The target is a YCII-related domain-containing protein from Fundidesulfovibrio.

Target sequence: MQADQTYLMLFEPNRPDFLQTMTDEERSVMTAHGAHCRELAAQGRVVLLGVCTDGAYGVLVFRAQSPEESRAFFEADPAVRAGIVTPRLHPFQVAMP

Starting nanobody, numbered sequentially along the chain: QVKLEESGGGLVQAGRSLRLSCAASEHTSGILYMGWFRQAPGKERESVAVIFSGGESISYADSVKGRFTISRDNAKKTLYLQMNSLKPEDTAVYYCAAESVREFFETSWGQGTQVTVSS

Predicted complex (target, then binder):
Amino acid sequence: MQADQTYLMLFEPNRPDFLQTMTDEERSVMTAHGAHCRELAAQGRVVLLGVCTDGAYGVLVFRAQSPEESRAFFEADPAVRAGIVTPRLHPFQVAMP
Amino acid sequence: QVKLEESGGGLVQAGRSLRLSCAASEHTSGILYMGWFRQAPGKERESVAVIFSGGESISYADSVKGRFTISRDNAKKTLYLQMNSLKPEDTAVYYCAAESVREFFETSWGQGTQVTVSS
């Protein structure tokens, strides 16, 4: 692989109390979201994965070879496809180790 | 991965109480939630009670509100479910679950403990 680009993905839940009111169906979608991220991590592409404990955002910092590849991952995410989060994708540069 | 072990299940008469325990094998600091779920024969698994981030937010299924109480002892790394006024409808296998952010939103499940409520 040539030099990968880094991207920031923000996942904003579609309601402020999502963490507290998650349905069983939404929980199942988030499990699939986790599997999706683990597949990317298995390829060595995840820099950081986290969640704001106040429910504001899920955060994924990851590497992709092209903008097209970064969008493909974004579009395939089960949480995005189910419409329970609003995603935002941005090119990103890590400033500190 | 968090290892979870349930205990406290059994056969109990309707109207009586039972307390379930769930021992976690490691720190819960990276845990988004911990909770109790149940599955009756021929039915899908459903949430019963869930504690979010540090135990400050608790959610109960409507069918158990006022009868069941979830609590957590962080020092002992143990989750509890106090089940009062038990009904035959509460008969199920009860599972402890935890979702760890550290493991990319993978839910960890215990093996389950049977609760049987006789009329």

All structures and outcomes here are computed, and none has been checked by experiment.

The first step puts alanine in place of Tyr33 in the binder's CDR1. The starting design has no reliable pose, so the tyrosine has no known contacts. The change is predicted to be deleterious. The variant also lacks a settled pose, leaving the cost of removing the ring unexplained.

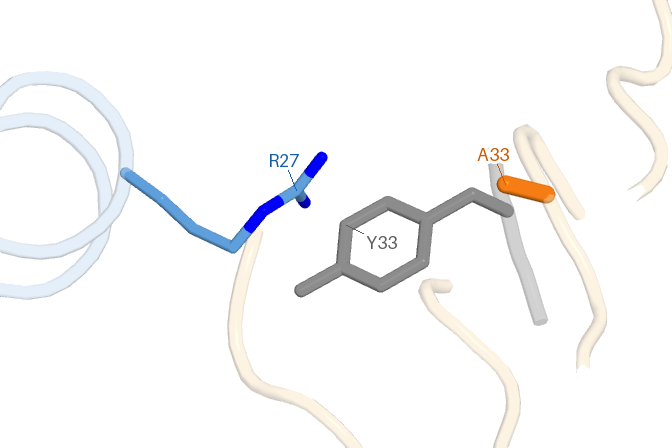
Alanine in place of Tyr33 near target Arg27, with the old side chain gray, the new one orange and target residues blue. The close-ups each come from a single predicted structure, whose polar contacts are dashed; the text goes by what most predictions agree on, which may be fewer bonds.

Next come serine in place of Tyr33, alanine in place of Ser59 (CDR2) and asparagine in place of Phe104 (CDR3). The modelled interaction gets weaker. Two aromatic rings give way to small polar groups, but without a dependable pose no contact can be blamed.

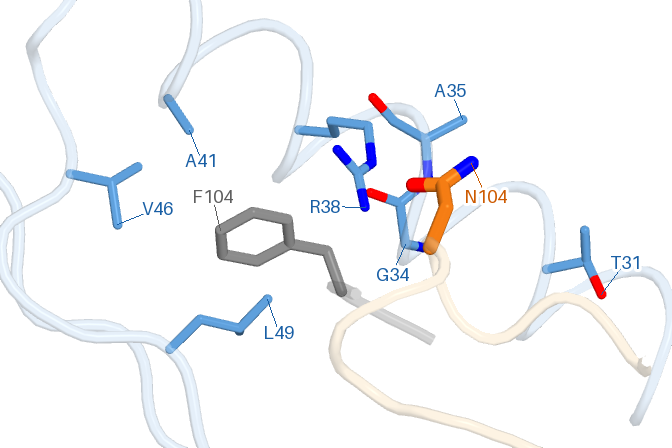
Asparagine in place of Phe104, with target Gly34, Arg38 and Leu49.

The same binder positions take phenylalanine in place of Tyr33, aspartate in place of Ser59 and isoleucine in place of Phe104. This set is predicted to be deleterious. It keeps a ring at 33 and a hydrophobe at 104, yet the placement stays uncertain.

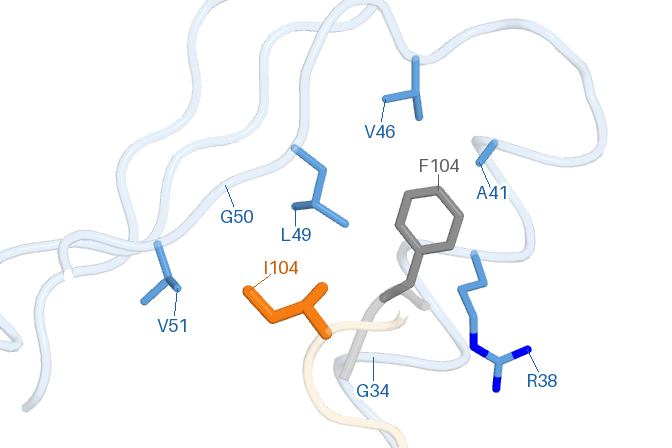
Isoleucine in place of Phe104, with target Arg38, Leu49 and Val51.

Within CDR3, a step tries valine in place of Phe104 and leucine in place of Glu106, neither with established contacts. The modelled interaction weakens. The loop loses a ring and a charge, and no credible pose shows which matters.

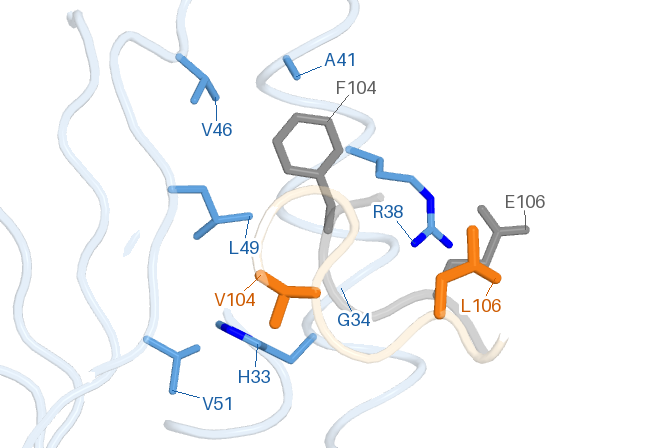
Valine in place of Phe104 and leucine in place of Glu106, with target His33, Gly34 and Arg38.

Glutamate in place of Tyr33 swaps the binder's ring for an acid. The prediction is deleterious, again with no trustworthy contacts to explain it.

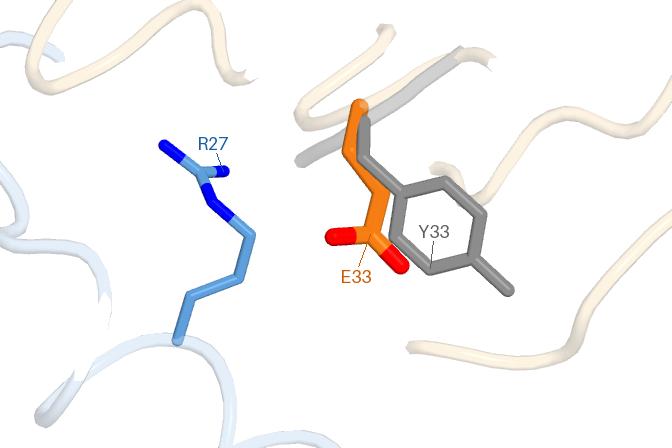
Glutamate in place of Tyr33, with target Arg27.

Lysine in place of Val50 (CDR2) comes with aspartate in place of Glu103 and threonine in place of Phe104 (both CDR3). The modelled interaction gets weaker and the pose remains unresolved. The starting sequence is still the best design so far.

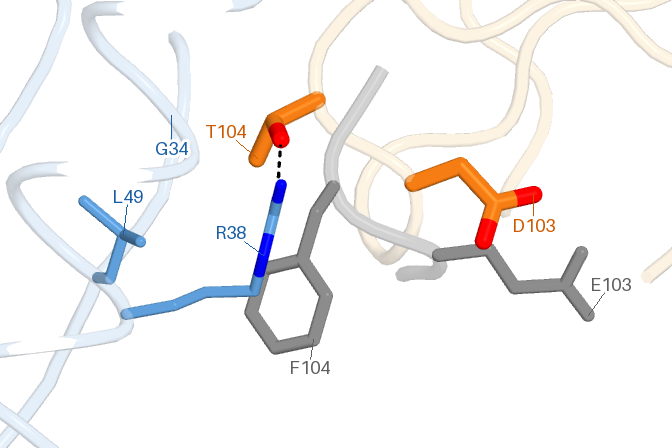
Threonine in place of Phe104 and aspartate in place of Glu103, with target Gly34, Arg38 and Leu49.

In CDR2, the next step puts alanine in place of Gly54 and arginine in place of Ser57, both without known partners. The pair is predicted to be beneficial and is carried forward. A defined pose appears, in which Arg57 hydrogen-bonds to the backbone of target Gln20 and Met22 and rests against target Thr21. Ala54 makes no lasting contact. Arginine's reach may help anchor the loop, though alanine could also contribute by stiffening it.

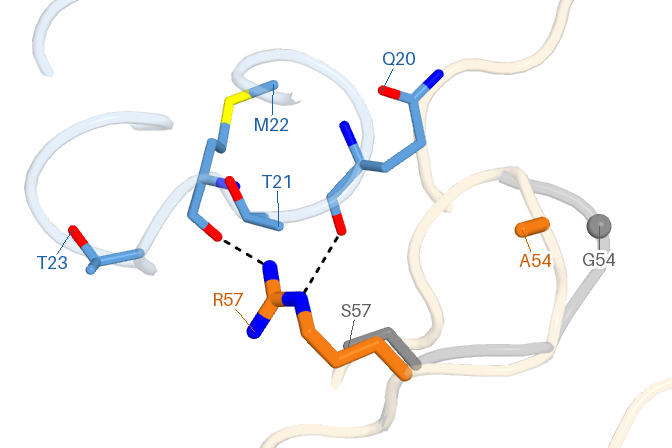
Arginine in place of Ser57 and alanine in place of Gly54, with target Gln20, Thr21 and Met22.

Glutamine goes in place of Thr107, a CDR3 residue that only grazes the target's helical Thr31. The modelled interaction gets stronger, and the change is kept. Gln107 sits against Thr31, probably because its longer side chain spans the gap. Binder Leu32, Ser59 and Glu99 gain contact with target Met22, Asp24 and Thr31 respectively, while binder Ser47 loses its hydrogen bond to target Asp24.

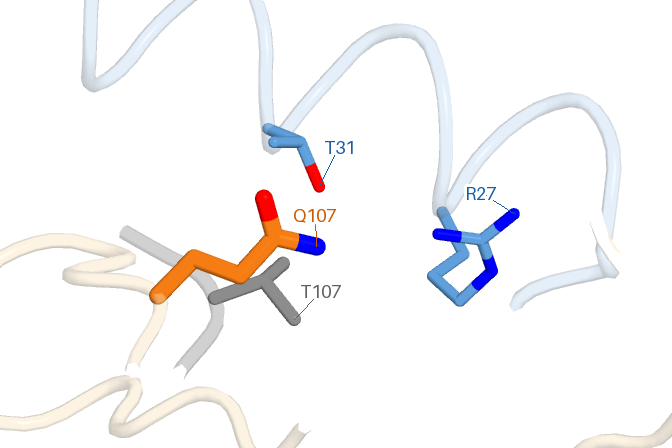
Glutamine in place of Thr107, with target Arg27 and Thr31.

The following step has glycine in place of Phe52, serine in place of Arg57 and leucine in place of Arg102. Phe52, in CDR2, lies against target Met22 and Arg27, Arg57 holds the target backbone, and Arg102, in CDR3, skims target Val51 and Thr53. The modelled interaction becomes much weaker. No reliable pose survives, plausibly because CDR2 gives up its packing ring and its hydrogen bonds at once.

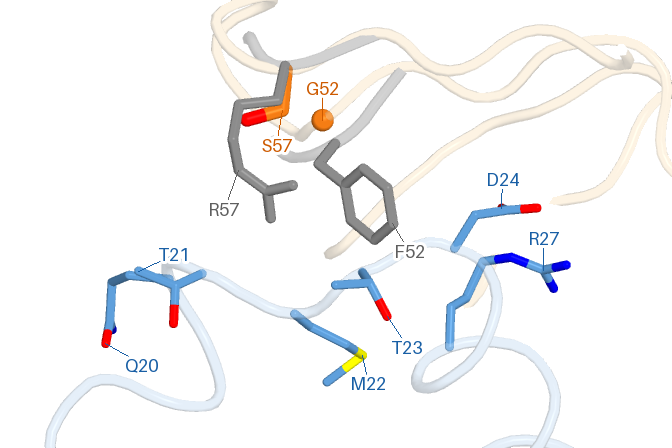
Serine in place of Arg57 and glycine in place of Phe52, with target Gln20, Met22 and Arg27.

Another step tries leucine in place of Phe52, isoleucine in place of Phe104 and tryptophan in place of Phe105. Phe52 touches target Met22 and Arg27. Phe104 contacts target Phe11, His33, Gly34, Cys37, Leu49 and Gly50, and its backbone hydrogen-bonds to target Arg38. Phe105 meets target Leu19, Met30 and His33. The combination is predicted to be beneficial and becomes the best design so far.

The pose shifts. Leu52 now lies on target Leu19 and Gln20, and Ile104 retains only the backbone bond. Trp105 keeps the phenylalanine's partners, adds target Gly34 and makes a backbone hydrogen bond to target Thr31. Binder Leu32 moves from target Met22 to Leu19 and Val51, binder Tyr33 moves from target Arg27 to Met22, and binder Ala54 leaves target Gln20. The broad indole may suit the helix face, where glycine leaves room, but no change is tested alone.

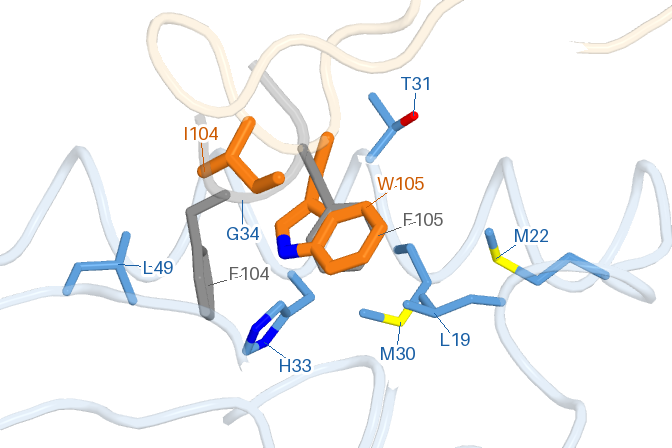
Isoleucine in place of Phe104 and tryptophan in place of Phe105, with target Leu19, Met30, His33 and Gly34.

Threonine in place of Gly55 (CDR2) is combined with isoleucine in place of Val101 and aspartate in place of Gln107 (both CDR3). Gly55 has no steady partner, Val101 brushes target Val51, and Gln107 now rests on target Arg27. The modelled interaction strengthens, and all three are carried forward. Thr55 and binder Leu52 both reach the target's loop residue Asp54, while Ile101 just brushes target Thr53. Asp107 stays on Arg27. Opposite charges may help there, although no salt bridge is seen and the extra loop packing could matter as much.

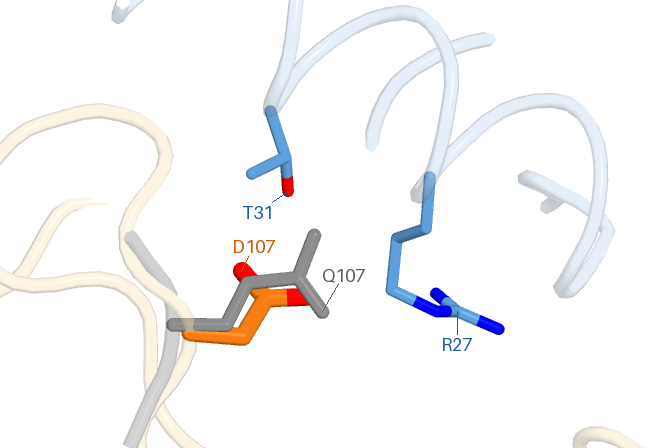
Aspartate in place of Gln107, with target Arg27 and Thr31.

Next are threonine in place of Tyr33, serine in place of Arg57 and tyrosine in place of Trp105. Tyr33 lies on target Met22, Arg57 by now only grazes target Gln20, and Trp105 covers target Leu19, Met30, His33 and Gly34. The prediction is strongly deleterious. Thr33 meets target Leu19 instead of Met22, and Tyr105 loses target Leu19 and the backbone bond to target Thr31. Ser57 gains a hydrogen bond to target Gln20 and binder Ile104 reaches target Leu49, but these apparently cannot offset the lost aromatic packing.

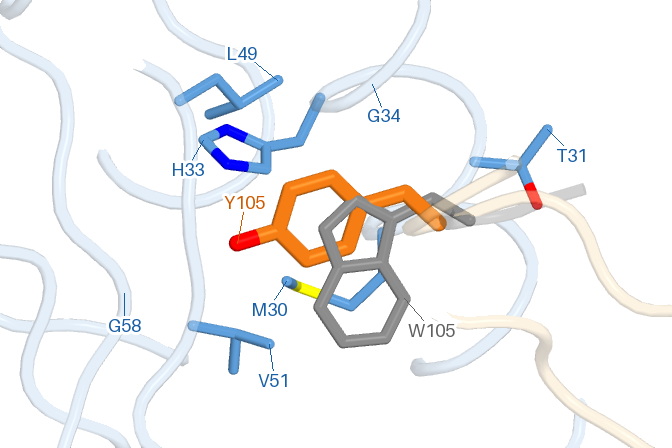
Tyrosine in place of Trp105, with target Met30, Thr31, His33 and Gly34.

A step then puts valine in place of Arg57, valine in place of Ile104 and proline in place of Trp105. The old residues respectively skim target Gln20, bond through the backbone to target Arg38 and cover the helix around target His33. The modelled interaction gets far weaker, with no settled pose. Proline is a likely contributor, since it removes the indole and constrains the CDR3 backbone.

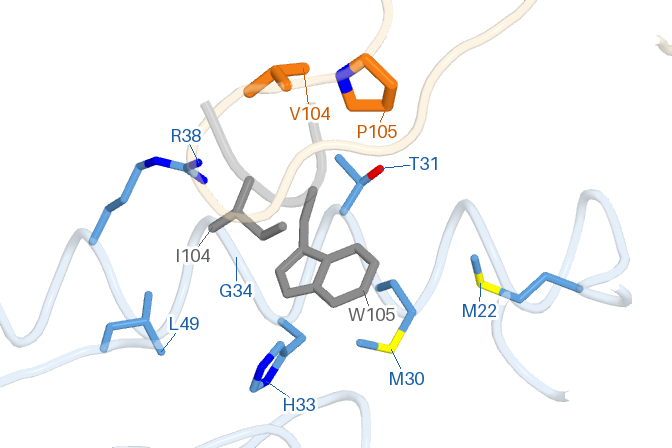
Proline in place of Trp105 and valine in place of Ile104, with target Met30, His33 and Arg38.

Leucine in place of Tyr33 and glutamine in place of Trp105 replace the rings on target Met22 and on the helix around target His33. The pair is predicted to be strongly deleterious. The pose becomes unreliable, which suggests that at least one of these broad, flat side chains is needed.

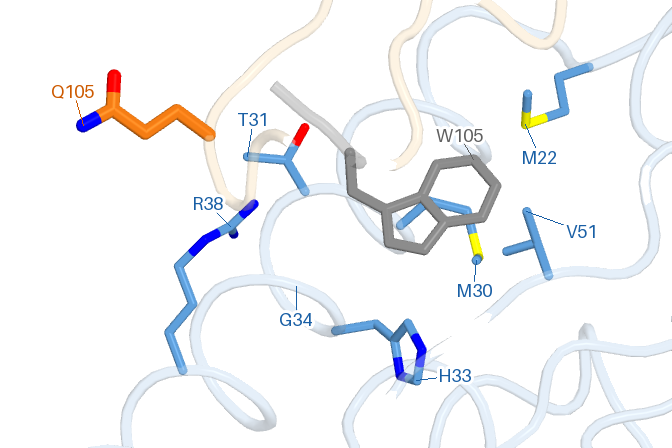
Glutamine in place of Trp105, with target Met30, His33 and Gly34.

Aspartate in place of Gly30 and leucine in place of Ile31 (both CDR1), with alanine in place of Ser53 (CDR2), alter binder residues that have no lasting target contact. The step is predicted to be roughly neutral and is not kept. The new residues also stay clear of the target. Binder Trp105 loses its backbone bond to target Thr31, so that bond may matter less than its packing.

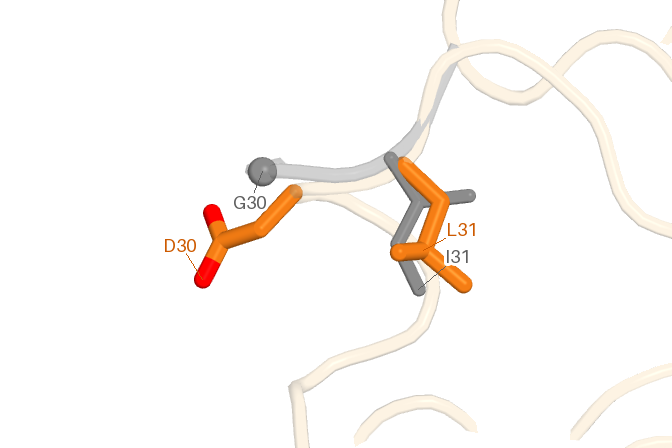
Aspartate in place of Gly30 and leucine in place of Ile31, with no target residue close enough to draw.

The next changes are isoleucine in place of Leu32, isoleucine in place of Thr55 and alanine in place of Ile101. Leu32, in CDR1, nestles against target Leu19, Val51 and Thr53, Thr55 touches target Asp54, and Ile101 grazes target Thr53. The modelled interaction weakens sharply, and no dependable pose remains. Isoleucine's earlier branch may fit poorly at 32, or a hydrophobe at 55 may sit badly beside the target's acid, but the effects cannot be separated.

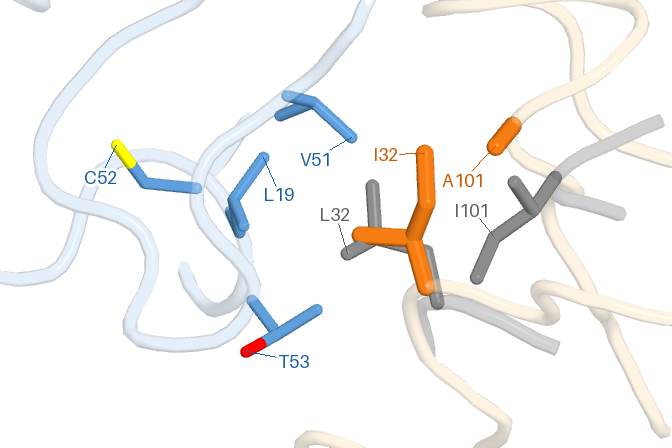
Isoleucine in place of Leu32 and alanine in place of Ile101, with target Leu19, Val51 and Thr53.

Histidine in place of Tyr33 alters only the ring lying on target Met22. It is predicted to be strongly deleterious. His33 makes just glancing contact with target Leu19 and Met22. Methionine packs well against aromatic faces, and the smaller, more polar imidazole probably covers it too poorly.

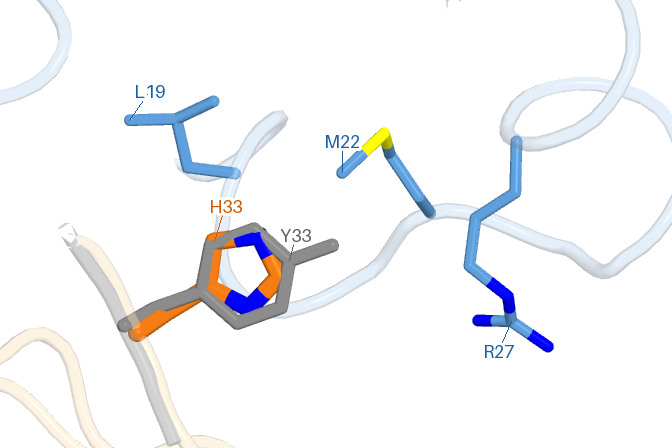
Histidine in place of Tyr33, with target Leu19, Met22 and Arg27.

Aspartate in place of Gly30 returns alongside aspartate in place of Glu56 (CDR2). Neither old residue steadily touches the target. The modelled interaction is essentially unchanged, and the best design so far stands. Both aspartates also lack partners, which likely explains the tolerance.

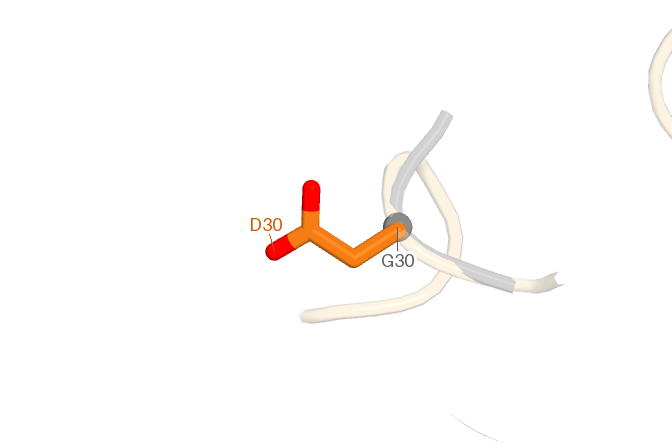
Aspartate in place of Gly30, with no target residue close enough to draw.

Glutamine in place of Val50 and tyrosine in place of Arg57 change CDR2 around target Gln20, which Val50 presses against and Arg57 only skims. The modelled interaction gets much weaker, and the pose is no longer reliable. A longer polar side chain at 50 or a bulky ring at 57 may crowd this spot.

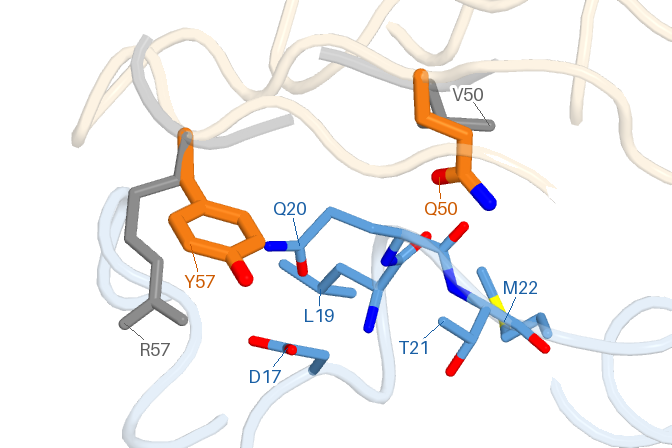
Tyrosine in place of Arg57 and glutamine in place of Val50, with target Leu19, Gln20 and Thr21.

The best design overall carries Leu52, Ala54, Thr55, Arg57, Ile101, Ile104, Trp105 and Asp107. Its modelled interface is confident, and its predicted interaction is far stronger than that of the start.

Final sequence: QVKLEESGGGLVQAGRSLRLSCAASEHTSGILYMGWFRQAPGKERESVAVILSATERISYADSVKGRFTISRDNAKKTLYLQMNSLKPEDTAVYYCAAESIREIWEDSWGQGTQVTVSS

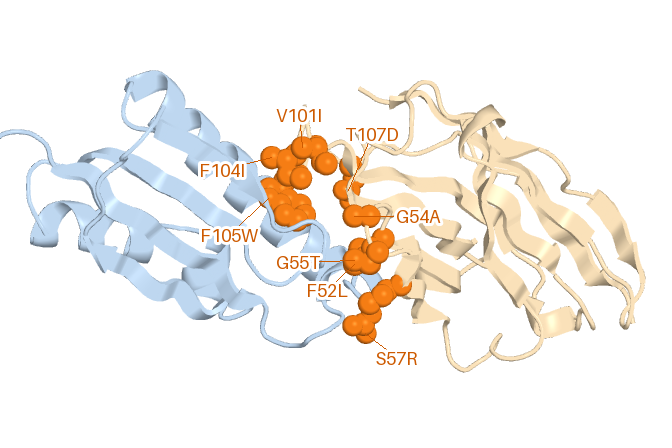
The whole final complex, with the target pale blue, the binder pale orange and side chains that differ from the start as orange spheres.

The predictions favor a binder that covers the target's nonpolar surface and matches the charges around it. Tryptophan at binder position 105 spans target Leu19, Met30, His33 and Gly34, and leucine at 32 joins target Leu19 to Val51 and Thr53. Tyrosine at 33, on target Met22, has the clearest support from a single change. In CDR2, the compact Val50, Leu52 and Ser59 gather around target Gln20, while Ala54 and Thr55 meet target Thr53 and Asp54.

Among the charged contacts, binder Glu106 forms a salt bridge with target Arg38, which also bonds to the backbone of binder Ile104. Framework Arg45 pairs with target Asp24, and binder Asp107 and framework Phe37 lie against target Arg27. Arginine at 57 is worth keeping despite its light final contact, since every step that replaces it is predicted to be deleterious, though always alongside other changes.

The models argue against smaller or more polar side chains at 33 and 105 and, less certainly, against disturbing 32, 50 or 55. Binder positions 30, 31, 53 and 56 tolerate the changes tried but offer no predicted gain.